The chemical problem at this site is a mixed one. An exposed β-strand offers backbone groups to pair with, but its side chains alternate between greasy and acidic, and a nearby helix adds more negative charge. A binder has to satisfy the backbone, cover the greasy patches and answer the acids all at once. The target is SecB from Verrucomicrobiota, a member of a family of chaperones that help bacteria export proteins. Every structure and binding outcome described here comes from computer prediction; none has been measured in a laboratory.

Target sequence: MTPSPLQLERHFFSKVQIDAGPANKPGVANALLCEMEIGQAVEEPKRFQVVLRLKLQSPPDNTASYTGEIHAVGLFKVVNGWPEERIGDLVEANGAAFLYGCIREMVLNVTSRGPWPAVTLGAVTFVQPKTKPANSASAALLPQEAGKS

Starting binder: SREILEKVVRILRENGYEAEVDEDRVVINSPGSQAARAVREVLRRLRSKAFDEFLRERMSEDGQGLAIEAPNGTLYVYLDDNGKPWVKHKKKIQ

The starting minibinder lays its strand 5 alongside the target strand that runs from C34 to A41. Backbone hydrogen bonds link binder P85, V87, H89, K91 and I93 to target V42, Q40, I38, M36 and C34. Binder lysines and arginines face target acids, W86 covers target G39, Q40 and A41, and helix 2 brings R40 and L43 to target V42. Each candidate below is compared with the parent, meaning the best design so far.

## Candidate 1: P31T/G32A

Would P31T/G32A make the binder better?

Result: Probably not; it looks unchanged, and the starting design stays the parent. P31 lies in the loop before helix 2 and G32 at the start of that helix. Neither has a lasting contact with the target in the parent. After the replacements, T31 still has none, and A32 only grazes target L142, although the binder settles slightly differently. With so little contact before or after, a level prediction is unsurprising.

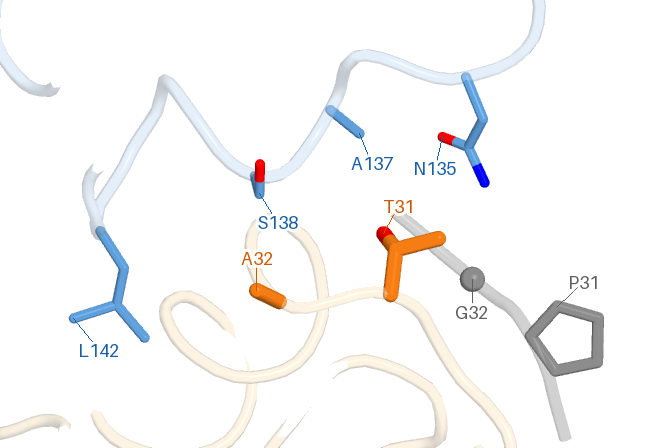
Close-up of P31T/G32A with target N135, A137, S138 and L142; the old binder is laid onto the new pose, with old side chains gray, new ones orange and target residues blue. The close-ups each come from a single predicted structure, whose polar contacts are dashed; a bond that most other predictions lack is treated as absent in the text.

## Candidate 2: I93F

In terms of binding, is the I93F variant an improvement or a regression over the parent?

Result: Neither; it is predicted to perform on par, so the parent stays. I93 sits near the end of strand 5, where its backbone bonds to target C34 and its side chain covers target C34, M36 and F126. F93 keeps all of these contacts. The likely reason is that one large hydrophobic side chain is standing in for another on a greasy patch.

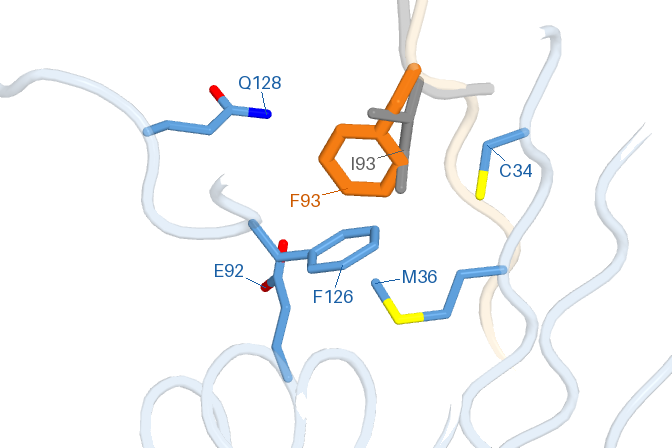
Close-up of I93F with target C34, M36, E92, F126 and Q128.

## Candidate 3: D81L/P85Y

Does D81L/P85Y reduce binding to the target?

Result: Yes, binding is predicted to fall, and the parent is kept. D81 is in a loop and touches nothing on the target, before or after. P85 begins the paired stretch of strand 5, with a backbone hydrogen bond to target V42 and side-chain contact with target V42 and E43. Y85 keeps the backbone bond and the V42 contact but loses E43. That loss may contribute, but the two replacements arrive together and cannot be separated.

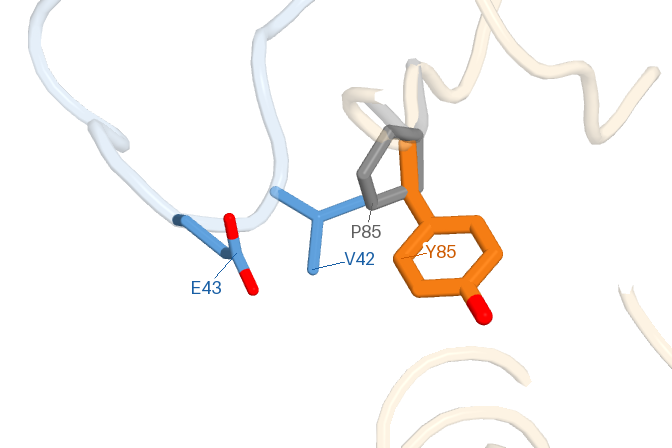
Close-up of P85Y, one of the two replacements, with target V42 and E43.

## Candidate 4: V87H

Could V87H boost the binder's affinity for the target?

Result: Yes, it likely boosts binding, and this candidate becomes the new parent. Residue 87 is mid-strand, and its backbone bonds to target Q40 in both versions. V87 offers no lasting side-chain contact, whereas H87 adds a side-chain hydrogen bond to Q40 and rests against it. Nearby, binder H89 gains contact with target I38. A plausible reading is that a polar side chain suits the polar Q40 better than valine does.

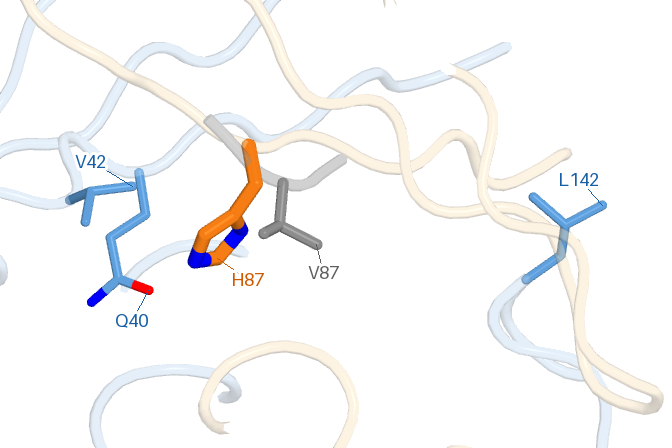
Close-up of V87H with target Q40, V42 and L142.

## Candidate 5: A36M/L43V

Should A36M/L43V be prioritized when choosing which binders to make?

Result: Yes, prioritize it; binding is predicted to rise, and the pair is carried forward. Both positions are on helix 2. A36 has no steady contact with the target, while M36 grazes target Q40, F48 and G88. V43 still covers target V42, as L43 did. Elsewhere, binder R40 gains a hydrogen bond to Q40 and contact with Q40 and P45, while H89 loses I38 and K91 loses its side-chain packing against target E92. The extra contacts along helix 2 may outweigh those losses, but nothing here shows which replacement matters more.

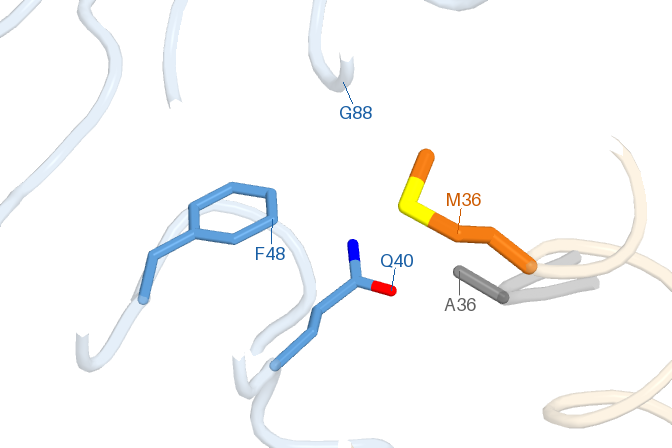
Close-up of A36M, one of the two replacements, with target Q40, F48 and G88; the old binder is laid onto the new pose.

## Candidate 6: R40E/P85Y

Would R40E/P85Y make the binder better?

Result: Probably not; it looks much worse, and the parent stays. On helix 2, R40 forms a salt bridge with target E84, hydrogen-bonds to Q40 and lies against Q40, V42 and P45. E40 merely brushes Q40 and V42. On strand 5, Y85 again keeps its backbone bond to V42 but loses E43. Binder W86 also loses contact with target F48 and Q49, and K84 moves its salt bridge from target E43 to E44. Placing a negative charge where a positive one met an acid probably hurts, though P85Y may share the blame.

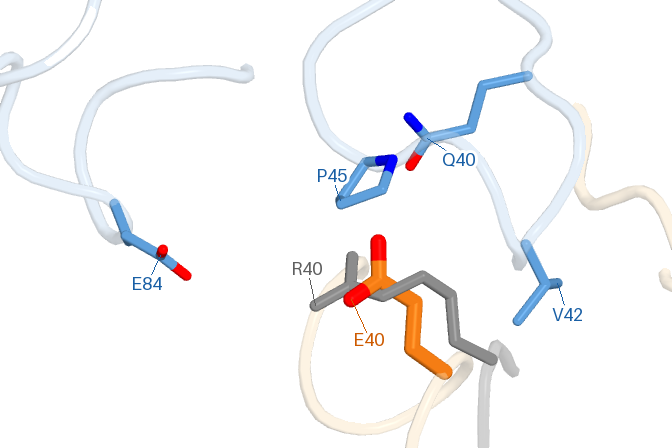
Close-up of R40E, one of the two replacements, with target Q40, V42, P45 and E84.

## Candidate 7: I93L

In terms of binding, is the I93L variant an improvement or a regression over the parent?

Result: Neither; the prediction is level, and the parent stands. L93 keeps the backbone bond to target C34 and the contact with C34 and M36. It also reaches target F126, while binder M36 picks up target F48. These small gains bring no predicted benefit. As with phenylalanine here, the replacement is similarly greasy, which probably explains why little changes.

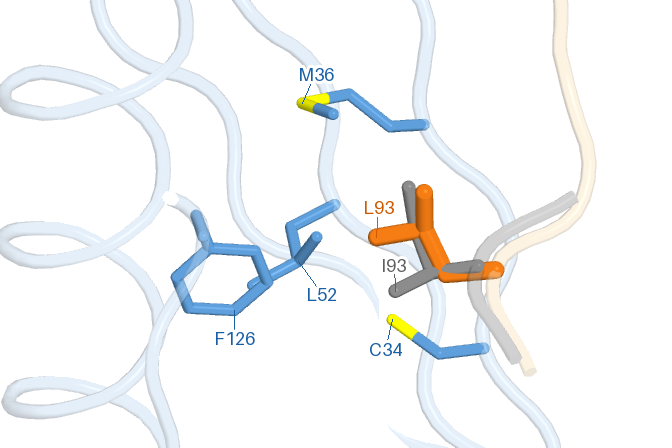
Close-up of I93L with target C34, M36, L52 and F126.

## Candidate 8: Q64Y/K90A

Does Q64Y/K90A reduce binding to the target?

Result: Yes, it is predicted to reduce it, so the parent is retained. K90, on strand 5, forms a salt bridge with target E35 and lies along E35 and E37, despite having the like-charged target R53 nearby. A90 only skims E35, M36 and E37. Q64, in a loop, lightly touches target E37, and Y64 loses even that. Losing a positive charge beside two acids is the likelier cause, but the pair was not split.

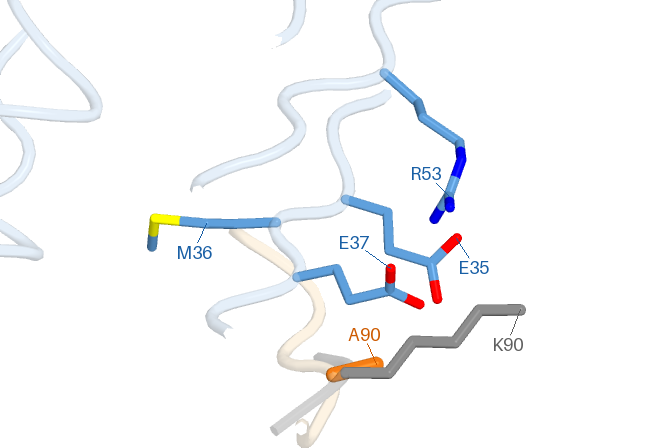
Close-up of K90A, one of the two replacements, with target E35, M36, E37 and R53.

## Candidate 9: H87T

Could H87T boost the binder's affinity for the target?

Result: No, binding likely stays level, and H87 remains in the parent. T87 keeps the backbone bond to target Q40 but gives up the histidine's side-chain hydrogen bond and its contact with Q40. Binder R40 also loses its contact with target P45. The contacts alone would suggest a penalty, yet none is predicted. Threonine is also polar, which may be enough beside Q40.

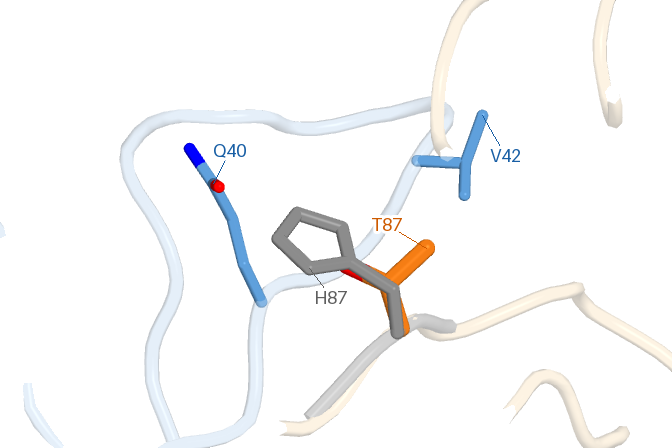
Close-up of H87T with target Q40 and V42.

## Candidate 10: H87Y

Should H87Y be prioritized when choosing which binders to make?

Result: No, deprioritize it; binding is predicted to fall, and the parent stays. Y87 keeps the backbone bond to target Q40 and still rests against it, but the side-chain hydrogen bond is gone. Binder R40 also loses both its hydrogen bond to Q40 and its contact there. Tyrosine is polar too, so its greater bulk, crowding the space R40 shares around Q40, is a possible reason.

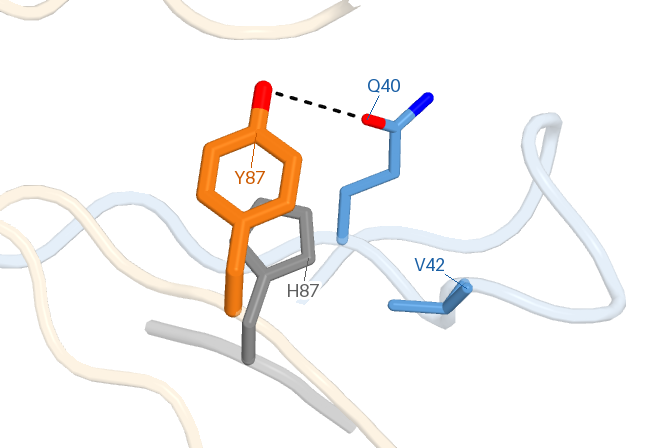
Close-up of H87Y with target Q40 and V42.

## Candidate 11: E23G

Would E23G make the binder better?

Result: Probably not; it looks unchanged, and the parent stays. E23 is in a loop away from the interface and has no lasting contact with the target. Neither does G23. The replacement removes a negative charge, but apparently too far from the target to matter.

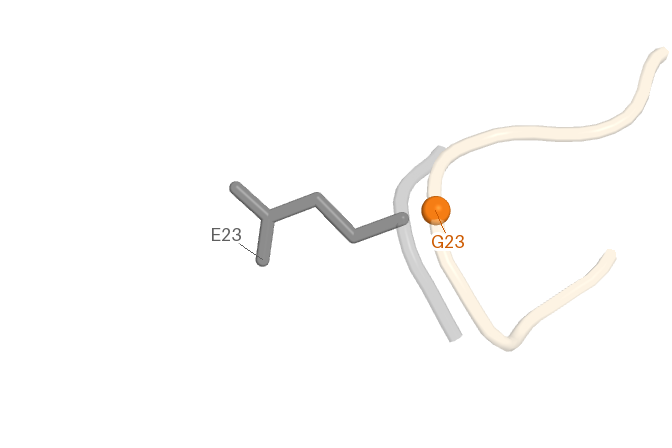
Close-up of E23G, with no target residue close enough to be drawn.

## Candidate 12: R40M/P85V

In terms of binding, is the R40M/P85V variant an improvement or a regression over the parent?

Result: A regression, and a large one by prediction; the parent is kept. M40 lightly touches target Q40, V42 and P45 but has neither arginine's hydrogen bond to Q40 nor its salt bridge with E84. V85 keeps the backbone bond to V42 while losing side-chain contact with V42 and E43. Binder W86 lets go of target Q49, and K84 again swaps E43 for E44. Losing the positive charge near E84 is a reasonable suspect, but P85V comes with it.

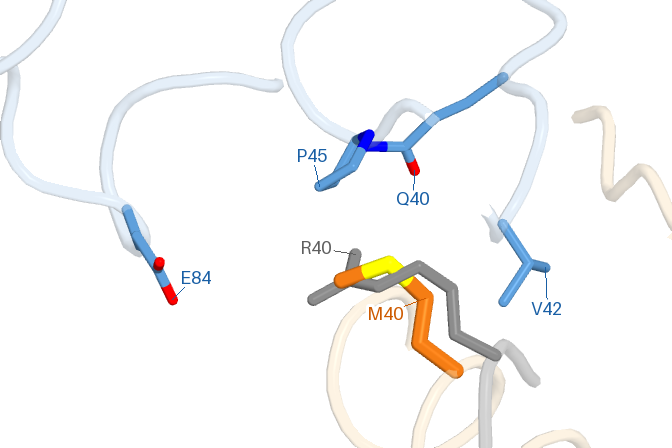
Close-up of R40M, one of the two replacements, with target Q40, V42, P45 and E84.

## Candidate 13: H89F

Does H89F reduce binding to the target?

Result: No, it is predicted to increase it, and F89 enters the new parent. Residue 89 is on strand 5, and its backbone bonds to target I38 before and after. The changes appear elsewhere as the binder shifts. S33, on helix 2, gains hydrogen bonds to target D89 and E92 and contact with G88, while R40 loses its links to Q40 and E84. The new S33 contacts may help, but F89's own contacts do not explain the gain.

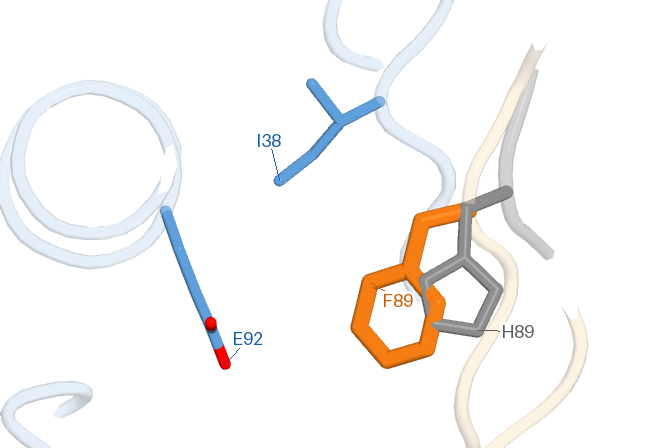
Close-up of H89F with target I38 and E92.

## Candidate 14: K92E

Could K92E boost the binder's affinity for the target?

Result: No, binding likely stays level, and the parent is unchanged. K92, near the end of strand 5, only grazes target C34 and E35. The replacement puts a negative charge close to target E35, which would be expected to repel it, yet no loss is predicted. The lysine was contributing little contact, so there may have been little to lose.

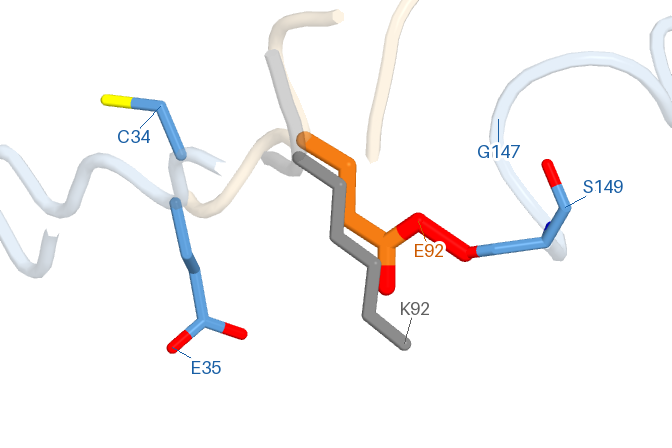
Close-up of K92E with target C34, E35, G147 and S149.

## Candidate 15: F89E

Should F89E be prioritized when choosing which binders to make?

Result: No, deprioritize it; binding is predicted to fall, and F89 stays. E89 keeps the backbone bond to target I38, but the S33 contacts with target G88, D89 and E92 disappear. R40 regains Q40 and E84, which evidently does not compensate. A negative charge on a binder facing so many acids is a plausible handicap.

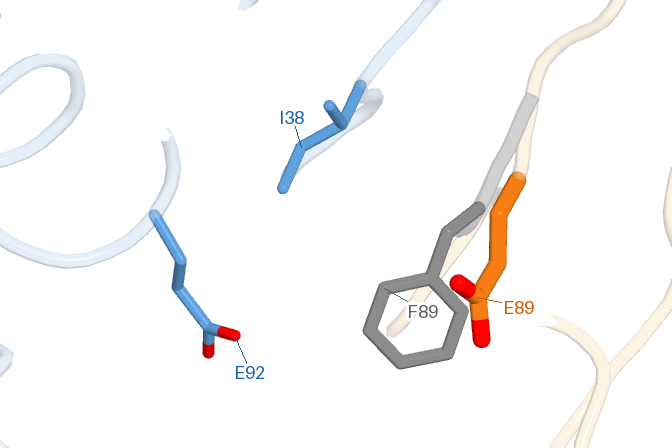
Close-up of F89E with target I38 and E92.

## The final design

The overall best is the parent set by H89F, which carries A36M, L43V, V87H and H89F. It is predicted to bind far better than the starting design.

Final binder: SREILEKVVRILRENGYEAEVDEDRVVINSPGSQAMRAVREVVRRLRSKAFDEFLRERMSEDGQGLAIEAPNGTLYVYLDDNGKPWHKFKKKIQ

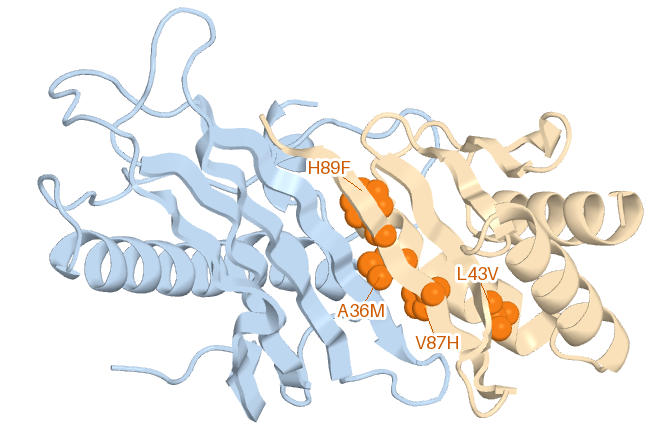
The whole final complex, with the target pale blue, the binder pale orange and the side chains that differ from the start shown as orange spheres.

## What this target wants from a binder

The predictions favor a strand that pairs with target residues C34 to V42 through its backbone, with side chains chosen position by position. At 93, a large hydrophobic residue is wanted: isoleucine, leucine and phenylalanine perform alike. At 87, histidine improves on valine, threonine matches histidine, and tyrosine is worse, so a polar side chain of modest size looks safest. At 89, phenylalanine beats histidine and glutamate falls behind, though the contacts only partly say why.

Positive charge suits the acidic surroundings. In the final model, K84, K88, K90 and K91 form salt bridges with target acids. Only K90 was tested, and its loss came alongside Q64Y. K92 tolerates even a reversal of charge.

On helix 2, R40 looks worth keeping: both candidates that replace it fall far behind, though each also changes P85. P85 itself is best left alone, since all three candidates that alter it do worse, always in company. M36 and V43 are favored as a pair, with their separate contributions unknown. What to avoid is negative charge at 40 or 89, bulk at 87, and effort spent on positions such as 23, 31 and 32, where the tested replacements change little.